Designing a minibinder for ribosomal RNA large subunit methyltransferase H

How does a small helical protein grip a surface that mixes greasy side chains, charged groups and exposed loop backbone? Covering nonpolar atoms is generally favorable, but a polar group stripped of its water needs a new partner. That is the problem posed by this site on bacterial ribosomal RNA large subunit methyltransferase H.

Target sequence: MKPIRLIVIGQTKAPYFRDACAHYLDALRRYLPAEEVVVRDGKSADPARRKAEEAKSLLARLGPRDFLVVLDEHGHSLPSRELAGKLRGMIEDPGRAPCFVVGGAFGLDAIVLARADCTLALGPGTLPHELARVVLYEQLYRAAAINAGAPYHH

Starting binder: SDEDEDEKEELERQVRIFKLLIKFLKHELKEAGNSKDLKELRKLIKKKAEKYLKYFKEKGNKKLLKLAEKEKKEVMKAYEKAVKKVKDDEDDSQ

The two are predicted to dock like this:
């Protein structure tokens, strides 16, 4: 089974969120193979240029068979059971590898959104990008636990 | 029904996310070292916390709306404290 790829822009800087991301990634890995892919932050002070730099680096990590899920506030907000069903469908398809993308501090360039196969909303609006990582990893862990028939633990 | 359980689970998830957002904002306010950073955090508080207040209001849960309003007030108190601290530091460095 191909690992789920969790693509993020830059290392998690806040220790509180770095520890939480590590915790949920470890928990997710008990159920299915997953890897974190860190794309370097763009260097430009201009937000549009920085997003374009990050998009170029991100898209270079993707092939045509990757199933790209992008976090977007206008995307679908799914209960944990629905997300678990979607995740199961993605990992059971041997021709595709699921990839989840969290944008950097300035969000994602439109070219990444145009490449997305599906969009997911975590809540009623955008979250700070490091918090969005924690939430995504927790939700994927919960979805994997649901698919395995396991109870939740905090 | 399954739909009722899904709505309850989603609301509980959003409460957890909101609490994490509040912790994030308080941490960033405490670490802020200059007035530029504080102005950006002020915008973030307005945009993110107010979105959650609207969300909880639309769900009709009075207890959660009261909680969210209280938490926003506490973040705003932390903001005012951070503004004073940074202003005092800037005055001392003249």

All structures and interface effects described here are computed, not measured. Each variant makes one swap in the current lead, the best binder so far.

Variant 1. What happens when p.Gln14Glu turns an amide in the binder's first helix into an acid? Prediction: affinity is lower. Gln14 hydrogen-bonds to the backbone of target Leu122, and glutamate may fail there because it cannot donate a hydrogen bond. The variant has no reliably modelled binding position, so this explanation is tentative.

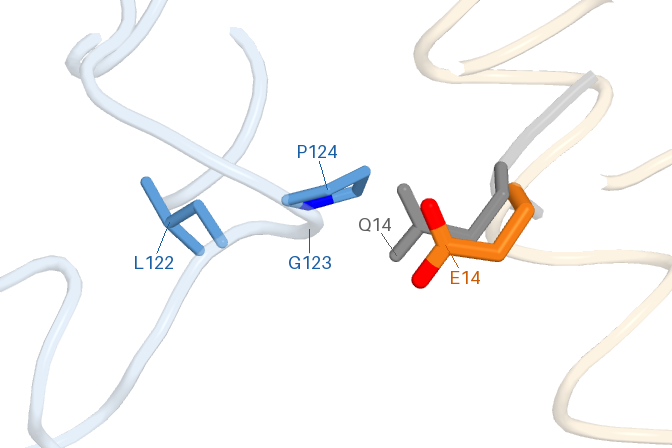
The p.Gln14Glu swap near target Leu122, Gly123 and Pro124, with the old side chain gray, the new one orange and target residues blue. Only one of the repeated predictions is pictured each time, with dashes for its possible hydrogen bonds; the text counts only contacts that most of the models share.

Variant 2. Can histidine stand in for arginine in the first helix, as p.Arg13His? Prediction: the swap is damaging. Arg13 hydrogen-bonds to the target's Leu122 backbone and to Gln139, against which it also rests. Shorter, mostly neutral histidine probably cannot do both jobs, although its placement is uncertain.

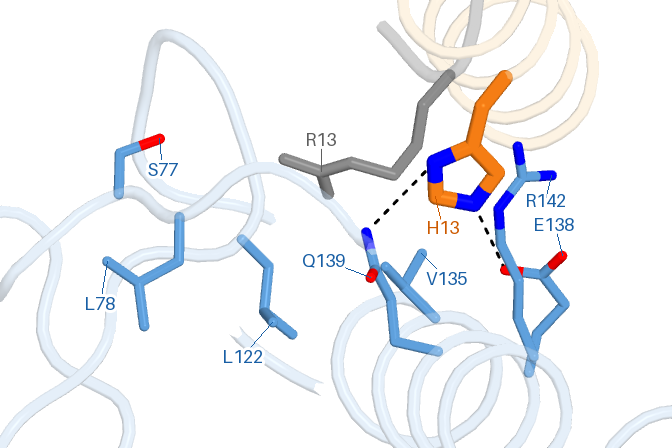
The p.Arg13His swap, with target residues including Leu122, Glu138 and Gln139.

Variant 3. What does a larger ring do farther along that helix, with p.His27Trp? Prediction: affinity is higher. His27 has no lasting partner, whereas tryptophan lies against target Ala14 and Pro15. The added nonpolar contact seems to outweigh losses elsewhere: binder Arg13's bond to target Leu122, binder Arg16's salt bridge to target Glu138, and binder Lys48's packing against target Thr126. This variant becomes the current lead.

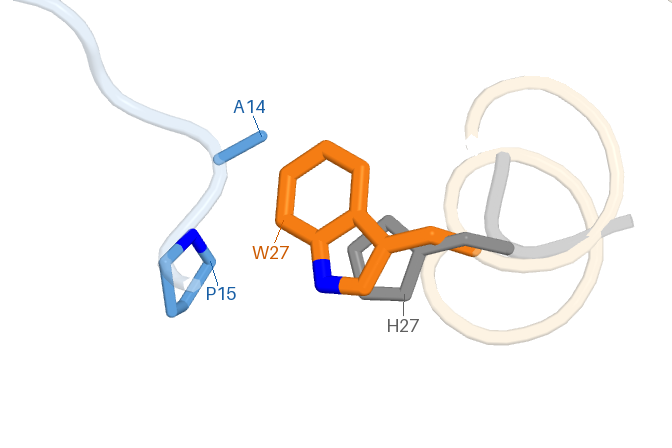
The p.His27Trp swap beside target Ala14 and Pro15.

Variant 4. How does the second helix respond to p.Tyr55Asn, which trades a ring for a small amide? Prediction: affinity is far lower. Tyr55 rests against target Pro124, and aromatic faces pair well with proline rings. Losing that pairing is a plausible cause, though the new complex cannot be modelled with confidence.

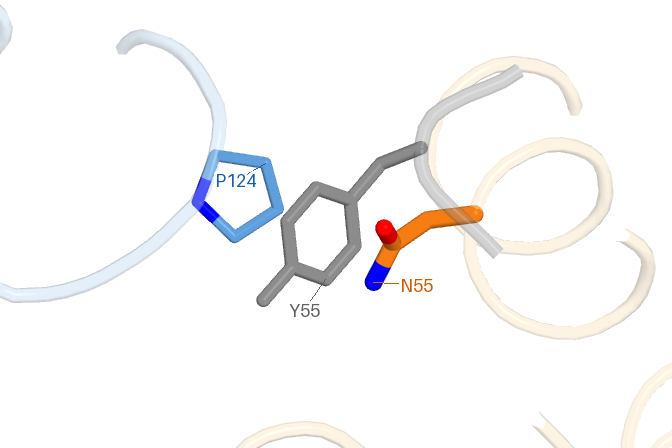
The p.Tyr55Asn swap beside target Pro124.

Variant 5. What if a neighboring tyrosine loses only its hydroxyl, through p.Tyr52Phe? Prediction: the change is damaging. Phenylalanine keeps the contact with target Pro124 but loses target Leu127, while binder Phe24 parts from target Ala14. Binder Arg13 and Arg16 recover their earlier bonds without making up the difference. The hydroxyl may help seat the ring against this loop.

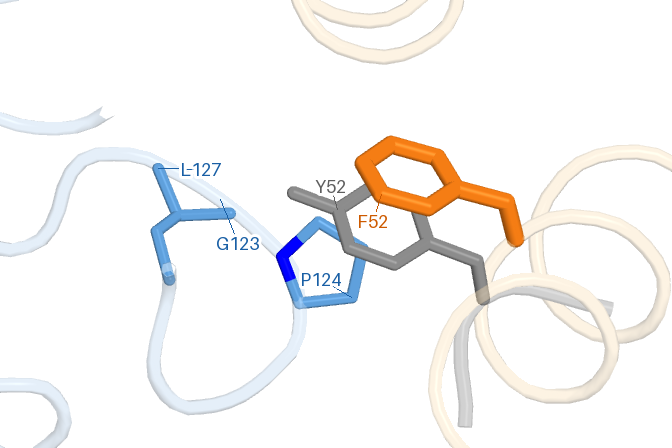
The p.Tyr52Phe swap near target Gly123, Pro124 and Leu127.

Variant 6. Does an unbranched side chain suit the first helix, as in p.Leu20Met? Prediction: it is tolerated, and the current lead stays. Leu20 touches target Tyr16 and Leu131, while methionine keeps only Leu131. Retained nonpolar character and the return of binder Arg16's salt bridge may offset packing lost here and elsewhere.

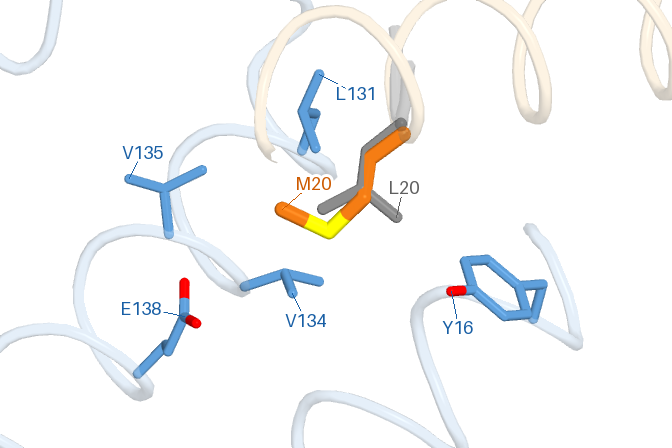
The p.Leu20Met swap, with target residues including Tyr16, Leu131 and Val135.

Variant 7. What follows from removing a charge early in the first helix with p.Glu9Gln? Prediction: affinity is about the same, so the swap is not kept. Glu9 has no steady partner in the current lead, and glutamine only grazes target Tyr152. Little seems to be at stake, even though binder Asp6 stops resting against target Pro79.

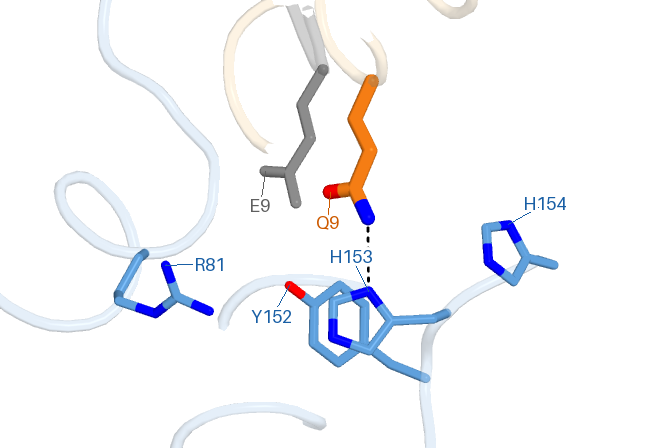
The p.Glu9Gln swap near target Arg81, Tyr152, His153 and His154.

Variant 8. How does p.Gln14Glu fare now that the binder carries Trp27? Prediction: affinity is again lower. Glutamate lies against target Pro124 and gives up the hydrogen bond to the target's Leu122 backbone. Binder Glu9, Arg13 and Arg16 gain polar contacts, while binder Phe24, Lys51 and Tyr52 lose some packing. Both attempts suggest that position 14 needs a hydrogen-bond donor.

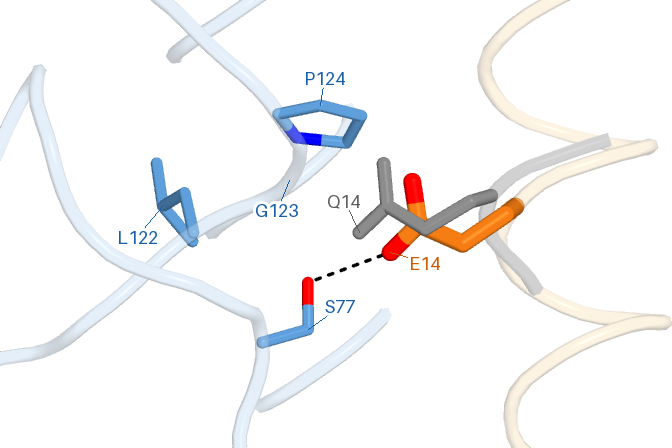
The p.Gln14Glu swap near target Ser77, Leu122, Gly123 and Pro124.

Variant 9. What if position 9 keeps its charge on a shorter side chain, with p.Glu9Asp? Prediction: the swap is tolerated, without displacing the current lead. Aspartate merely brushes target His153, where glutamate holds nothing steadily. Binder Arg16 regains its salt bridge and binder Phe24 loses target Ala14, changes that may cancel.

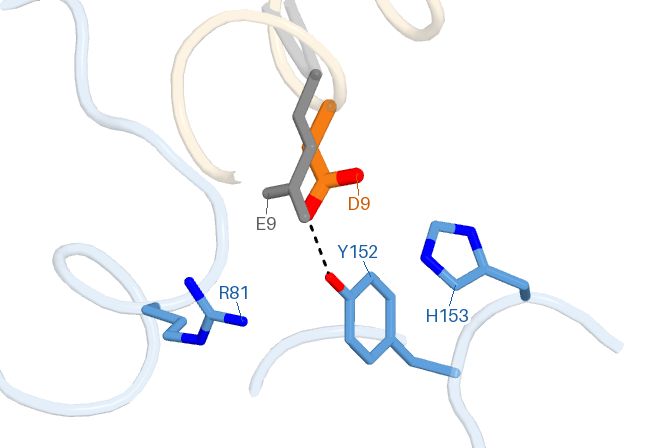
The p.Glu9Asp swap near target Arg81, Tyr152 and His153.

Variant 10. What is the effect of removing a side chain from the second helix through p.Lys51Gly? Prediction: it is damaging. Lys51 lies against target Pro124 and Gly125, whereas glycine makes no lasting contact, and binder Lys48 also loses a hydrogen bond to target Thr126. Lost packing and glycine's tendency to loosen helices could both contribute.

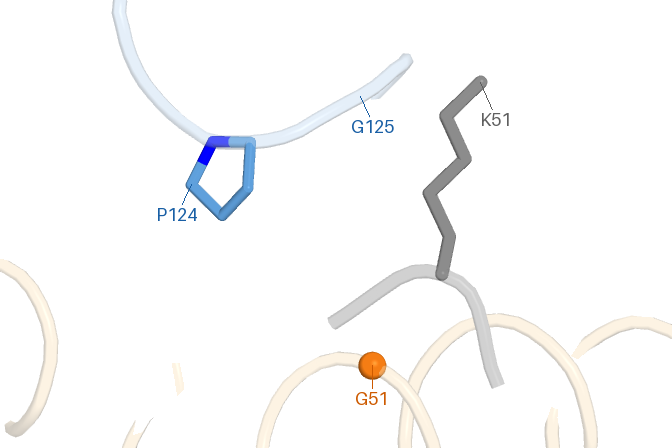
The p.Lys51Gly swap beside target Pro124 and Gly125.

Variant 11. Would a nonpolar residue serve one turn earlier, as p.Lys48Leu? Prediction: affinity is lower. Lys48 hydrogen-bonds to both the backbone and side chain of target Thr126. Leucine can do neither and leans on target Pro128 instead. That contact and a new salt bridge from binder Lys51 to target Glu73 apparently fail to compensate.

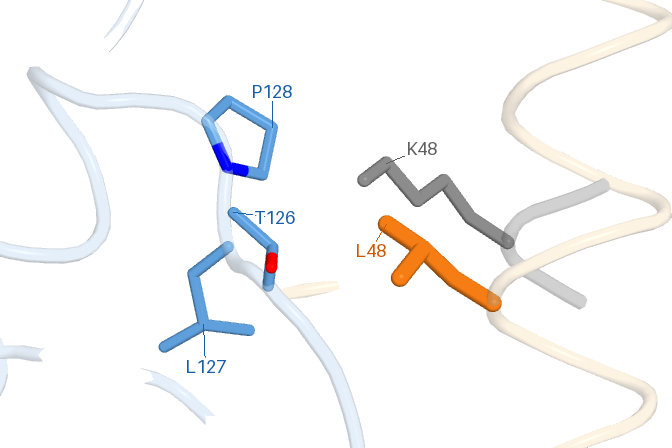
The p.Lys48Leu swap near target Thr126, Leu127 and Pro128.

Variant 12. Would a nonpolar residue serve early in the first helix, as p.Glu10Met? Prediction: the swap is strongly advantageous. Glu10 hydrogen-bonds to target Ser77, whereas methionine stretches along target Ser77, Leu78 and Pro79. Binder Glu9 now settles against target Ser80, bonding to its backbone and side chain. Methionine probably covers this loop without the cost of burying a charge, outweighing some packing lost by binder Phe24, Lys51 and Tyr52. This variant, which retains Trp27, becomes the current lead.

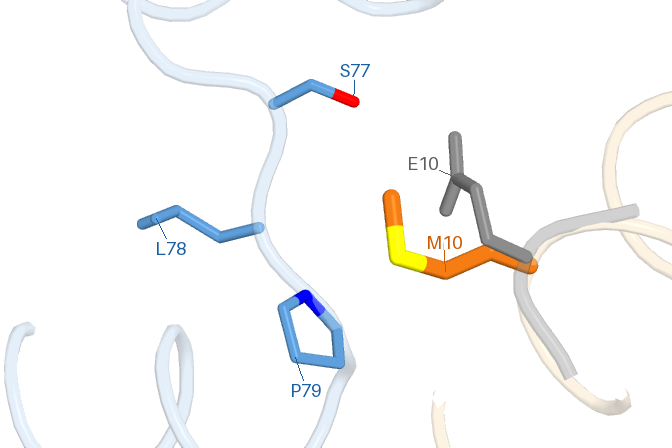
The p.Glu10Met swap beside target Ser77, Leu78 and Pro79.

Variant 13. How does a differently branched side chain behave in the second helix, with p.Lys48Ile? Prediction: affinity is far lower. The bonds to target Thr126 vanish and isoleucine finds no steady partner. Binder Arg13 also loses its bond to target Ser80, although binder Leu21 gains contact with target Leu127. As with leucine, the likely problem is the missing hydrogen-bond donor.

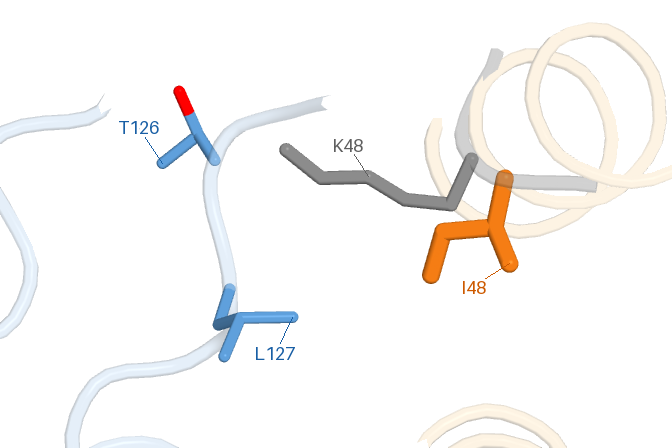
The p.Lys48Ile swap near target Thr126 and Leu127.

Variant 14. Does the choice of positive side chain matter in the first helix, as in p.Arg16Lys? Prediction: affinity is essentially unchanged, and arginine stays. Binder Arg16 sits near the like charge of target Arg142, while lysine has no consistent contact. Any relief from repulsion seems too small to matter.

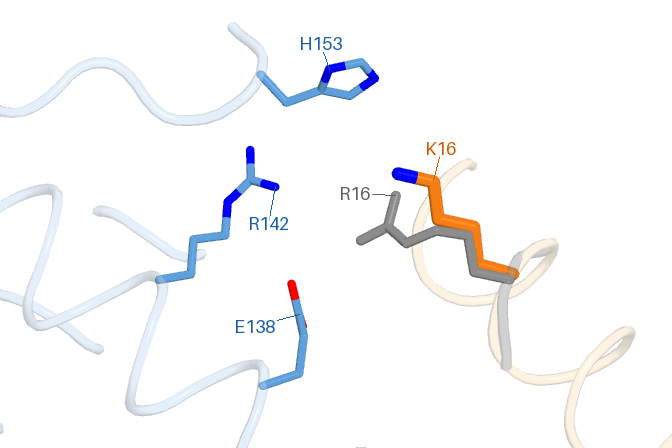
The p.Arg16Lys swap near target Glu138, Arg142 and His153.

Variant 15. What does an acid do one turn farther on, with p.Leu20Glu? Prediction: it is damaging. In the current lead, Leu20 nestles among target Tyr16, Phe17 and Leu131. Glutamate exchanges that packing for a hydrogen bond to Tyr16. Given the tolerance for methionine, this patch appears to prefer nonpolar cover to a charge.

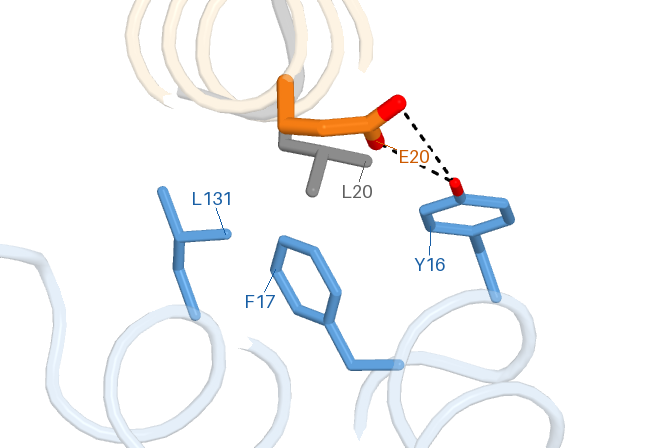
The p.Leu20Glu swap among target Tyr16, Phe17 and Leu131.

Variant 16. Can a small amide fill position 13, through p.Arg13Asn? Prediction: affinity is lower. Arg13 now hydrogen-bonds to the target's Leu78 backbone and Ser80 while lying against Gln139. Asparagine only skims target Ser80, Gln139, Arg142 and His154. Together with the histidine result, this points to a need for arginine's reach, its charge or both.

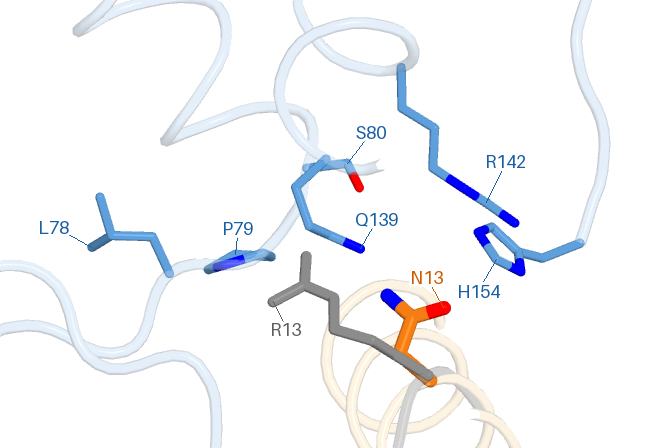
The p.Arg13Asn swap, with target residues including Leu78, Ser80 and Gln139.

Variant 17. What comes of shortening an acid in the second helix with p.Glu40Asp? Prediction: the swap is tolerated but is not carried forward. Neither side chain makes steady contact with the target, which probably explains the indifference.

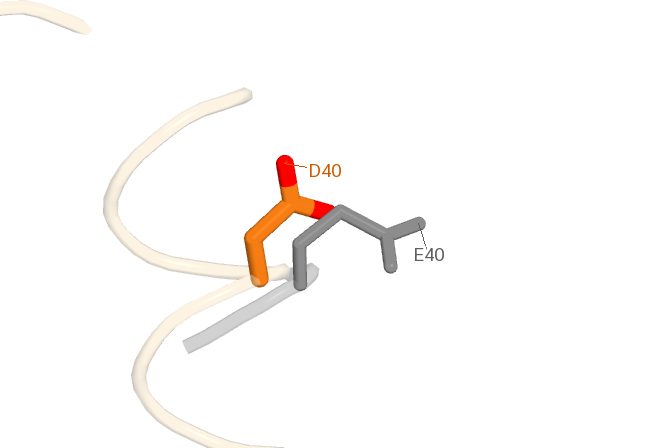
The p.Glu40Asp swap, with no target residue near enough to be drawn.

The best design overall is variant 12, which combines p.Glu10Met and p.His27Trp. Its predicted affinity is far higher than that of the starting binder, and its interface is modelled with confidence.

Final binder: SDEDEDEKEMLERQVRIFKLLIKFLKWELKEAGNSKDLKELRKLIKKKAEKYLKYFKEKGNKKLLKLAEKEKKEVMKAYEKAVKKVKDDEDDSQ

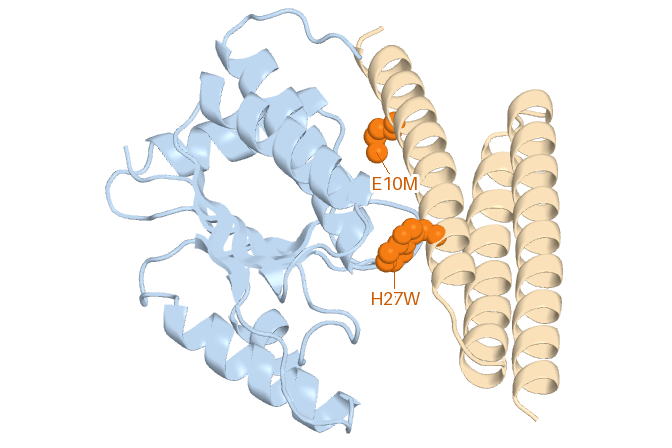
The whole final complex, with the target pale blue, the binder pale orange, and binder Met10 and Trp27 as orange spheres.

So what does this target want from a binder? The predictions favor a first helix with nonpolar contacts toward both ends: methionine at position 10 along target Ser77 to Pro79, and tryptophan at 27 against target Lys13 to Pro15. Between them, position 20 suits leucine or methionine. Binder Ile17, Leu21 and Phe24, none of them varied, complete the hydrophobic face against target Phe17, Leu127, Pro128, Leu131 and Val135. On the second helix, tyrosines at 52 and 55 are favored against target Pro124.

The predictions also favor well-placed hydrogen-bond donors: binder Arg13 for target Leu78 and Ser80, binder Gln14 for the target's Leu122 backbone, and binder Lys48 for target Thr126. Binder positions 9, 16 and 40 accept conservative swaps, although position 9 is tested only before Met10 arrives. The changes to avoid, all predicted to be damaging, are acids at 14 or 20, shorter side chains at 13, nonpolar ones at 48, glycine at 51, and trimming either tyrosine.